The target was a HigA family addiction module antidote protein from Pseudomonadota.

Target sequence: MKMHNPPHPGEMIEGILEDLGLGIREFARALNVSPSTVQRLVACKAAISPEMAVKLAAVLGSTPAMWLRLQAAYDLGKAEENVDVSNLTKLYKPDPISLHS

Starting nanobody, numbered sequentially along the chain: QVQLVESGGGLVQPGGSLRLSCVASGFTTSGLILGSMGWFRQAPGKEREGLSLINLYTGLTTSYSDSVKGRFTISRDNAKNTVYLQMNSLKPEDTAVYYCVAIGFSGFSLRTYWGQGTQVTVSS

This is the structural model for those sequences.
């Protein structure tokens, strides 16, 4: 069980594999990649590349764009935690943005 | 509620054919987008075996399990929210409960949905 954090796509893929009863080797064959590639992906040690997004869409469904959006959401969350913006120069001050989701 | 309902199972002789159907409902009212659907089976005393998935947007399928490749074909009818499994040249080892599965997308999350299963028995 993983702690609750912004979801890494690898965690979600691992959950799907568990629900489907698919092993690492079976999934690697379906994607036509090495088992180590799948291991790094589900261990959250590799990002979803555009090439992998095409493969994931073909194998698990949806679109390559959706898979890339999952990765981008995770990467943005990490960048917001790690990038200090307090010393940056604000060149434009737009109206505050309300976000609802 | 999202529901997957299988039909078309039954008793058939070796060499025969069956066509399974799976109707998906409830996903629109639940705010879910189904990305793919497909078929798994589980024979007595064996692990669940994935057969194939079909992408509901492109119509492309995954490679079939080696045990059924060339004999089984998945297809879809999006107007009826239905996927089918055409099973030809059936063998006794195809005896199993066949489950429909769907992978659904909600925002940035993924979920798996399973049907109740339909029994297929291949026997003389």
């Amino acid at each position: 069980m993983k702690m609750h954090n912004p979801p890494h796509p690898g965690e979600m893929i691992e959950g799907i594999l568990e629900d489907l009863g698919l092993g690492i080797r079976e999934f690697a064959r379906a994607l036509n990649v090495s088992p180590s590639t799948v291991q790094r992906l589900v261990a959250c040690k590799a990002a979803i590349s555009p090439e992998m997004a095409v493969k994931l869409a073909a194998v698990l469904g949806s679109t390559p764009a959706m898979w890339l959006r999952l990765q981008a959401a995770y990467d943005l969350g990490k960048a917001e935690e790690n990038v200090d913006v307090s010393n940056l120069t604000k060149l434009y001050k737009p109206d505050p943005i309300s976000l609802h989701s | 509620q999202v529901q997957l309902v299988e039909s078309g199972g039954g008793l058939v002789q070796p060499g025969g054919s069956l066509r399974l159907s799976c109707v998906a409902s409830g996903f629109t009212t639940s705010g879910l987008i189904l990305g793919s659907m497909g078929w798994f089976r589980q024979a007595p005393g064996k692990e669940r075996e994935g057969l194939s998935l079909i992408n509901l947007y492109t119509g492309l399928t995954t490679s079939y399990s080696d045990s059924v490749k060339g004999r089984f074909t998945i297809s879809r009818d999006n107007a009826k929210n239905t996927v089918y499994l055409q099973m030809n040249s059936l063998k006794p080892e195809d005896t199993a409960v066949y489950y429909c599965v769907a992978i659904g997308f909600s925002g940035f999350s993924l979920r798996t949905y399973w049907g109740q299963g339909t029994q297929v028995t291949v026997s003389s």

Every structure and outcome described here was computed, and none was measured.

## Candidate 1: Ile103 to Met

The first mutation was isoleucine 103 to methionine, in the binder's CDR3 loop, where the isoleucine lay against target Ile16 and Leu60. Predicted affinity was lower than for the starting design. The model could not place the variant reliably. Although methionine is also hydrophobic, its flexible chain may have fitted these residues less snugly than branched isoleucine.

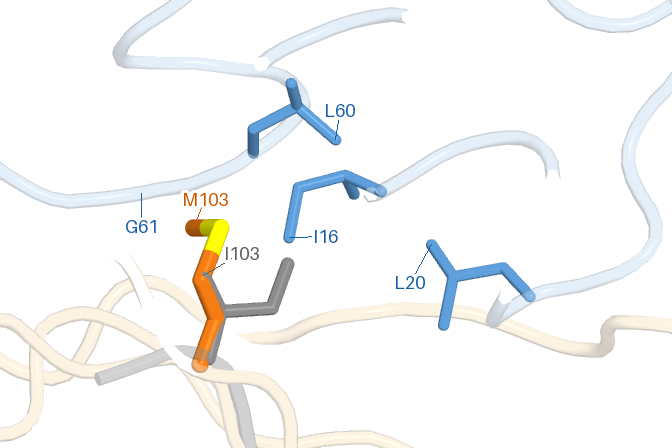
Isoleucine 103 to methionine, overlaid on the earlier pose, with the old side chain gray, the new one orange and target Ile16, Leu20, Leu60 and Gly61 blue. Here and below, any dashes link polar atoms that lie close in one sampled model; a bond that most other predictions lack is treated as absent in the text.

## Candidate 2: Thr112 to Leu

Further along CDR3, threonine 112 to leucine replaced a residue that rested on target Asp19. This candidate scored below the starting design. No dependable binding geometry emerged, and the longer side chain may have needed more room than the target helix allowed.

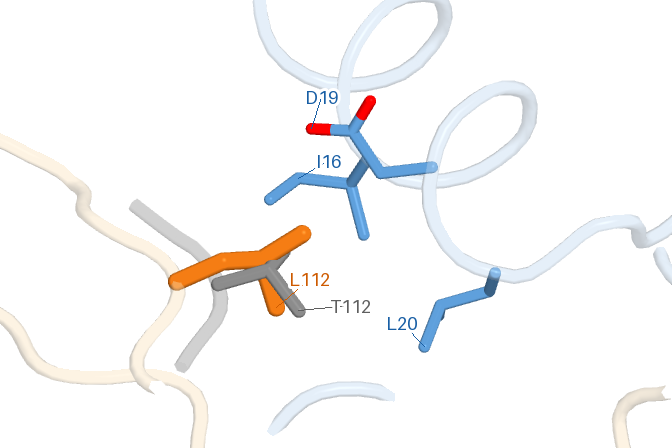
Threonine 112 to leucine, beside target Ile16, Asp19 and Leu20.

## Candidate 3: Thr112 to Ala

Threonine 112 to alanine shortened the same binder residue next to target Asp19. The mutation was predicted to be advantageous, and this candidate became the running best.

Ala112 touched target Asp19 and Leu20, and its backbone formed a hydrogen bond to Asp19. Elsewhere, binder Ser36 gained a hydrogen bond to the backbone of target Val59, while binder Asn55 lost one to that of target Ser62. A lone methyl group probably let the binder's main chain approach the helix more closely.

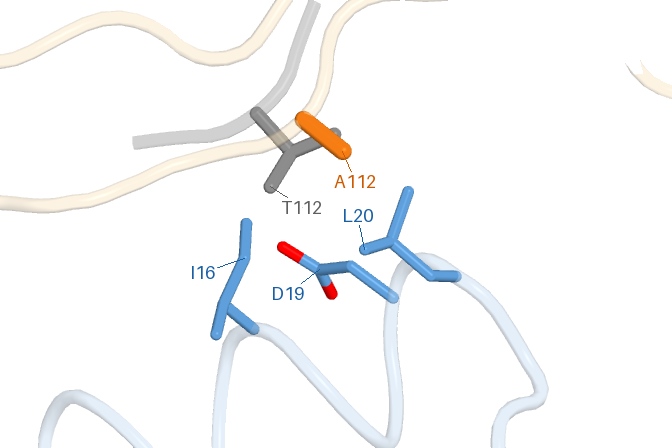
Threonine 112 to alanine, with target Ile16, Asp19 and Leu20.

## Candidate 4: Gly35 to Tyr

In CDR1, glycine 35 to tyrosine added a large ring where the binder had only grazed target Leu60, Gly61 and Ser62. Predicted affinity was far lower than for the running best. The complex could not be modelled with confidence. Glycine's light contact need not have meant spare room, and the loop may also have relied on its backbone flexibility.

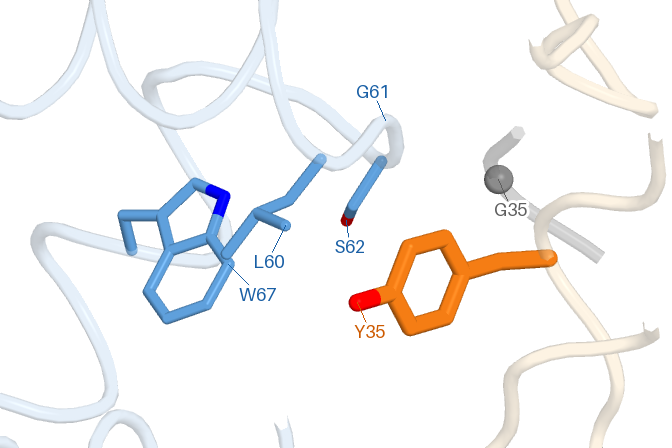
Glycine 35 to tyrosine, near target Leu60, Gly61, Ser62 and Trp67.

## Candidate 5: Ser36 to Tyr

Serine 36 to tyrosine changed the adjacent CDR1 residue, which hydrogen-bonded to the backbone of target Val59, Leu60 and Gly61. By the model, the variant was much less likely to bind, and its position on the target was uncertain. Tyrosine retained a hydroxyl, but presumably held it too far out to reproduce serine's bonds.

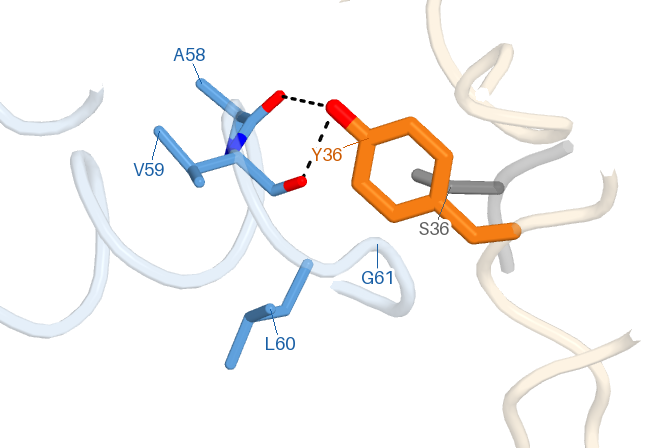
Serine 36 to tyrosine, with target Ala58 through Gly61.

## Candidate 6: Ser36 to His

Serine 36 to histidine put a smaller polar ring in place of the binder hydroxyl that engaged target Val59 through Gly61. It scored far below the running best, with no convincing bound arrangement. Histidine can donate and accept hydrogen bonds, but its ring was probably still too bulky so near the target's main chain.

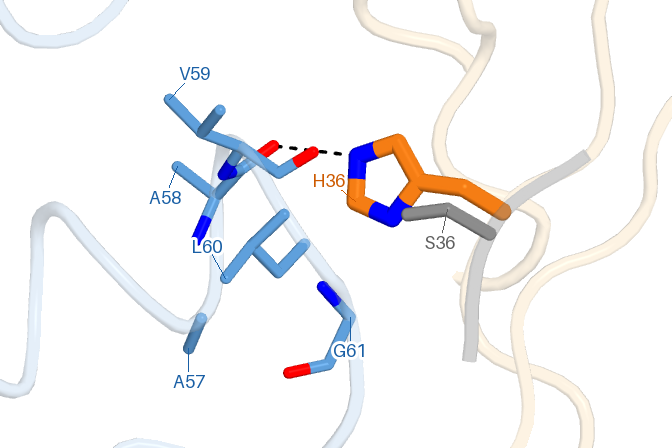
Serine 36 to histidine, alongside target Ala57 through Gly61.

## Candidate 7: Asn55 to Tyr

In CDR2, asparagine 55 to tyrosine removed an amide that hydrogen-bonded to the backbone of target Ala57. The mutation was predicted to be severely damaging. No trustworthy contacts could be assigned, but losing a compact polar group and crowding the end of the target helix were both plausible causes.

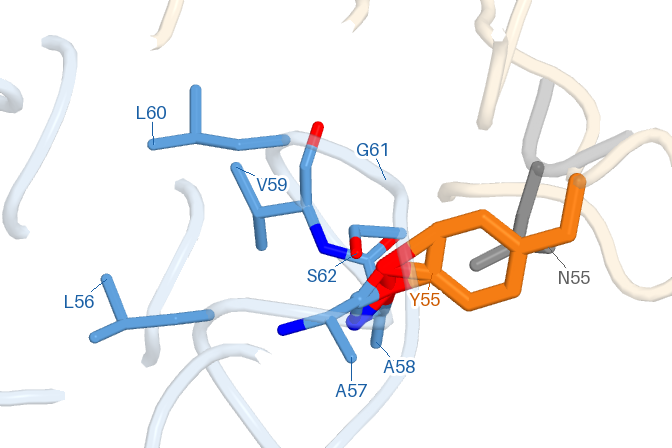
Asparagine 55 to tyrosine, with target Leu56 through Ser62.

## Candidate 8: Ala112 to Val

Alanine 112 to valine enlarged the binder residue that touched target Asp19 and Leu20 and bonded to Asp19 through its own backbone. Predicted affinity was lower, so alanine stayed.

Valine kept both neighbours and also reached target Ile16, but the hydrogen bond was gone. Its branch may have held the main chain away from the helix, a reading consistent with threonine and leucine also ranking below alanine.

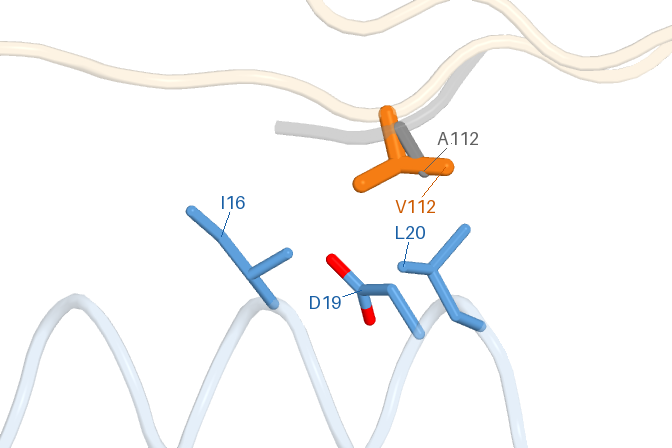
Alanine 112 to valine, next to target Ile16, Asp19 and Leu20.

## Candidate 9: Ser36 to Arg

Serine 36 to arginine introduced a long, positively charged side chain where the binder bonded to the backbone of target Val59 through Gly61. The candidate scored far below the running best, and the model settled on no clear complex. Arginine has several hydrogen-bond donors, but they likely lay too far along the side chain for such close partners.

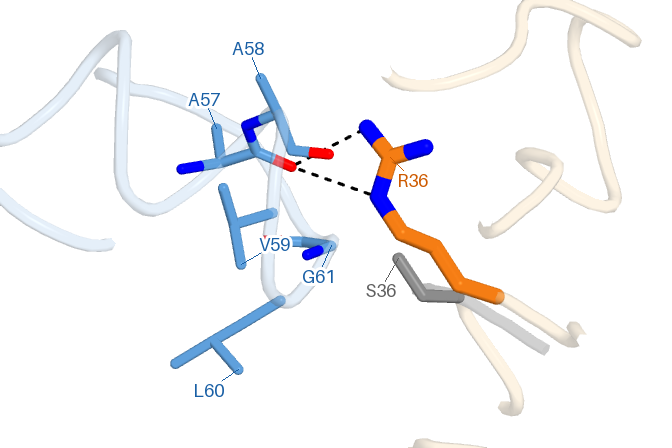
Serine 36 to arginine, near target Ala57 through Gly61.

## Candidate 10: Ser36 to Leu

With serine 36 to leucine, a hydrocarbon group replaced the binder's polar link to target Val59, Leu60 and Gly61. Predicted affinity was much lower, and the placement was again unreliable. Leucine's side chain cannot form hydrogen bonds. Since the larger polar replacements had also fared badly, the site appeared to need small size, probably together with a hydroxyl.

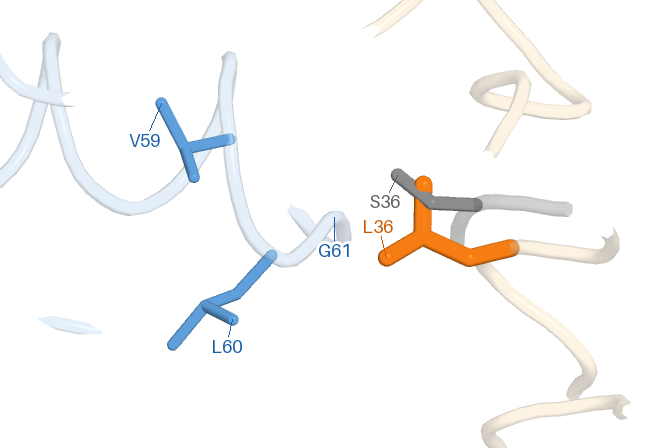
Serine 36 to leucine, with target Val59, Leu60 and Gly61.

## Candidate 11: Gly107 to Pro

Glycine 107 to proline altered a CDR3 residue that only brushed target Leu70. This candidate scored above the running best, and Pro107 was carried forward with Ala112.

Proline made glancing contacts with target Pro6, Pro7, Met12, Leu70 and Ala73. Binder Ile33 now met target Met66, binder Asn55 met target Gly61, and binder Gly35 formed a backbone-to-backbone hydrogen bond with target Ser62. In exchange, the binder lost the Ser36 bond to target Val59 and the contacts of Phe105 with target Gly61 and Phe108 with target Ala73. These mixed shifts offered no single explanation, though proline may have stiffened the loop in a suitable shape.

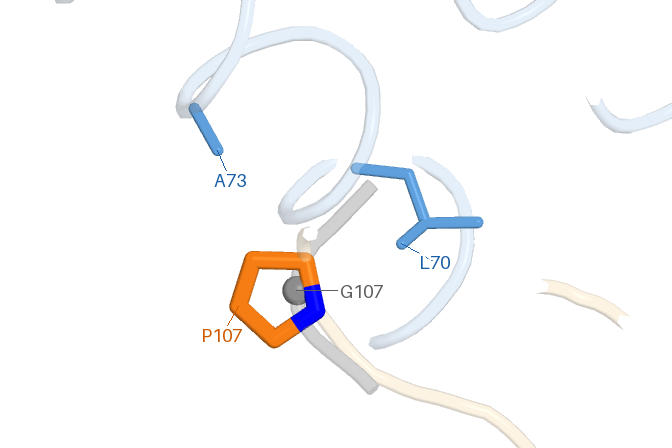
Glycine 107 to proline, with the earlier binder overlaid on the new pose near target Leu70 and Ala73.

## Candidate 12: Asn55 to Tyr with Pro107

Asparagine 55 to tyrosine was next made in the binder carrying Pro107. Here the asparagine hydrogen-bonded to the backbone of target Ala57 and Ser62 and lay against target Gly61 and Ser62. The model rated the variant far less likely to bind and gave it no reliable pose. The same result in two backgrounds suggested a local mismatch between the ring and this stretch of target backbone.

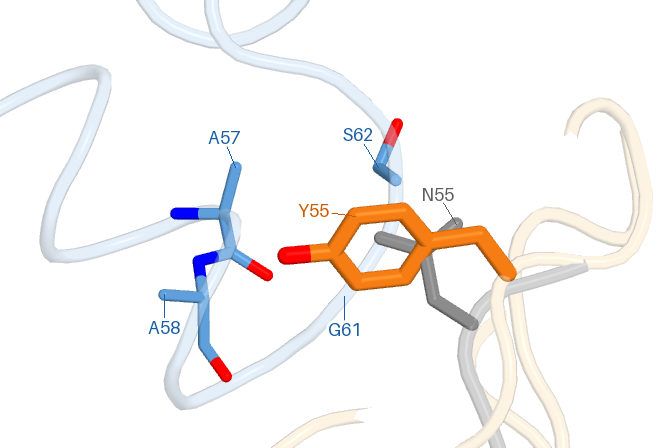
Asparagine 55 to tyrosine, beside target Ala57, Ala58, Gly61 and Ser62.

## Candidate 13: Tyr57 to Arg

Tyrosine 57 to arginine exchanged a CDR2 ring that leaned on target Ser62 and Thr63 for a flexible, charged chain. Predicted affinity was higher, making this the running best.

Arginine itself only skimmed target Ser62. Binder Ser36, however, regained its bond to target Val59 and added both packing and a backbone-to-backbone hydrogen bond with target Leu60. The contacts that binder Ile33, Gly35 and Asn55 had gained with the proline mutation disappeared. No salt bridge accounted for the improvement; removing the ring may instead have let the binder settle differently around Ser36.

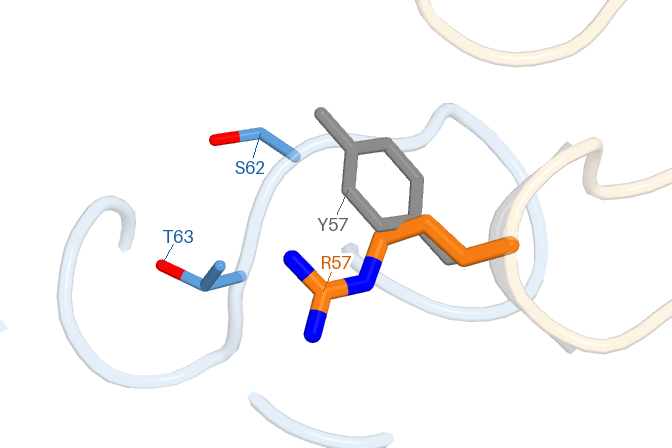
Tyrosine 57 to arginine, with the earlier binder superimposed on the new pose beside target Ser62 and Thr63.

## Candidate 14: Phe108 to Leu

In CDR3, phenylalanine 108 to leucine removed a ring that sat against target Pro6, Leu70 and Ala73 in the running best. The mutation was predicted to be damaging. Leucine touched target Met3 in place of those partners, which suggested that the broad aromatic face was needed to span the target's N-terminal loop and the nearby helix.

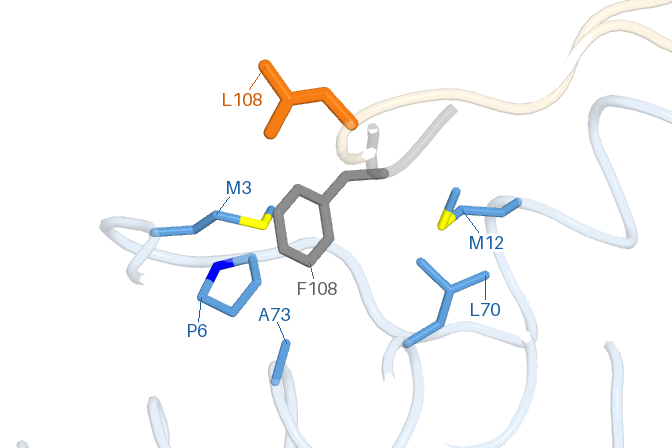
Phenylalanine 108 to leucine, among target Met3, Pro6, Met12, Leu70 and Ala73.

## Candidate 15: Leu110 to Ile

Leucine 110 to isoleucine moved the branch point of a CDR3 side chain nestled against target Met12, Ile16 and Trp67. It was predicted to be tolerated, scoring about level with the running best, which kept leucine.

Isoleucine held the same partners, although binder Phe108 lost contact with target Leu70 and Ala73. Similar size and hydrophobicity seemed to matter more here than exact shape.

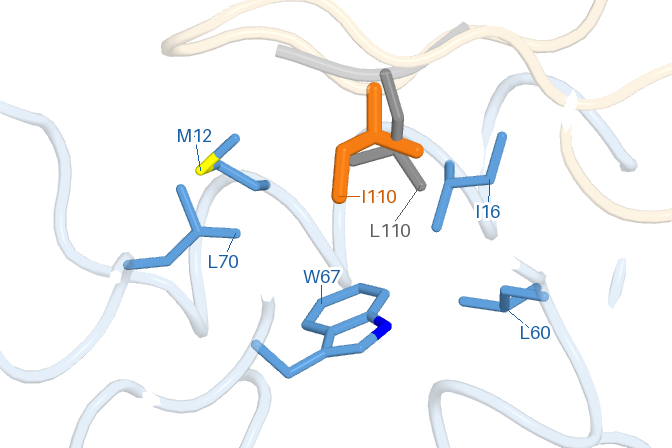
Leucine 110 to isoleucine, with target Met12, Ile16, Leu60, Trp67 and Leu70.

## Candidate 16: Leu110 to Glu

Leucine 110 to glutamate placed a negative charge at the binder position facing target Met12, Ile16 and Trp67. Predicted affinity fell far below that of the running best, and no well-defined complex was obtained. Burying a carboxylate among these nonpolar groups would probably have stripped away its water without supplying a compensating charge.

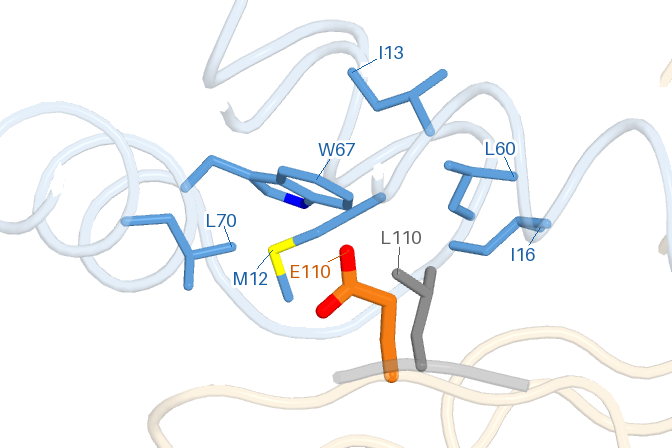
Leucine 110 to glutamate, among target Met12, Ile13, Ile16, Leu60, Trp67 and Leu70.

## Candidate 17: Gly35 to His

Glycine 35 to histidine added a polar ring at a CDR1 position then in faint contact with target Leu60 and Gly61. By the model, this candidate was much less likely to bind. Its docking remained unresolved, as with tyrosine at this position, again suggesting that the loop could not accommodate a ring there.

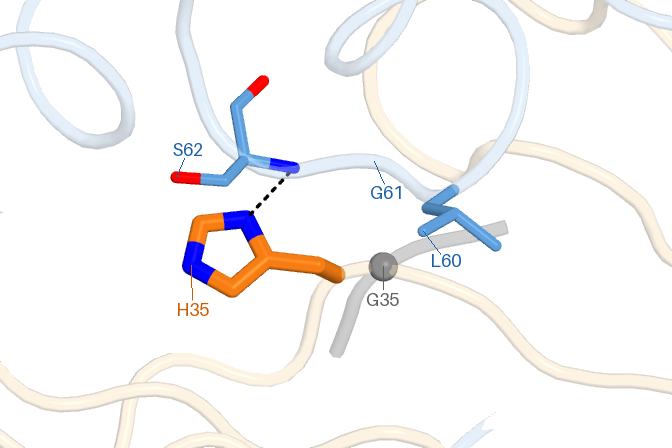
Glycine 35 to histidine, near target Leu60, Gly61 and Ser62.

## The best design

Candidate 13 was the best overall, combining threonine 112 to alanine, glycine 107 to proline and tyrosine 57 to arginine. It scored far above the starting design, although its interface was predicted with only moderate confidence.

Final sequence: QVQLVESGGGLVQPGGSLRLSCVASGFTTSGLILGSMGWFRQAPGKEREGLSLINLRTGLTTSYSDSVKGRFTISRDNAKNTVYLQMNSLKPEDTAVYYCVAIGFSPFSLRAYWGQGTQVTVSS

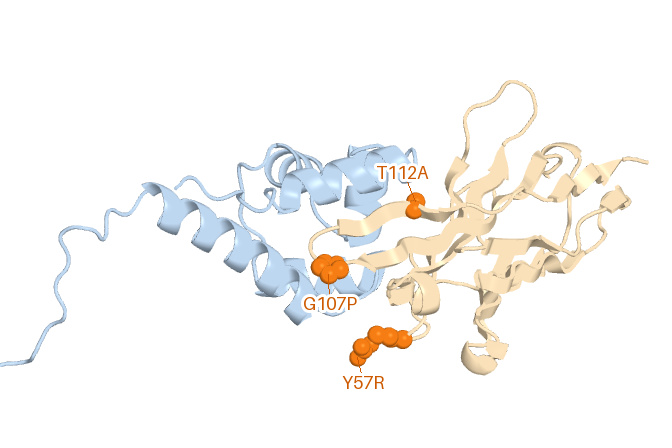
The whole final complex, with the target pale blue, the binder pale orange and the side chains that differ from the start as orange spheres.

## What the predictions favored

The predictions favored hydrophobic side chains against the target's helices. Binder Ile103 covered target Ile16 and Leu60, binder Phe108 spanned target Pro6, Leu70 and Ala73, and either leucine or isoleucine at binder position 110 suited target Met12, Ile16 and Trp67. Binder Phe105 lay across target Leu60 through Ser62, Met66 and Trp67, while binder Phe40, Val101 and Trp114 gathered around target Leu20. These last four binder residues were never varied, so their preferences remained untested.

Small polar side chains were preferred along the target backbone from Ala57 to Gly61, where binder Ser36 and Asn55 supplied hydrogen bonds, with Gly35 alongside. Elsewhere in the binder, the model favored alanine at 112, proline at 107 and arginine over tyrosine at 57, the latter two perhaps acting through loop shape or overall seating.

The binder changes to avoid most, by these predictions, were rings at 35, bulky replacements for Ser36, tyrosine at 55 and a negative charge at 110. Smaller but clear penalties came with methionine at 103, leucine at 108 and the side chains larger than alanine tried at 112.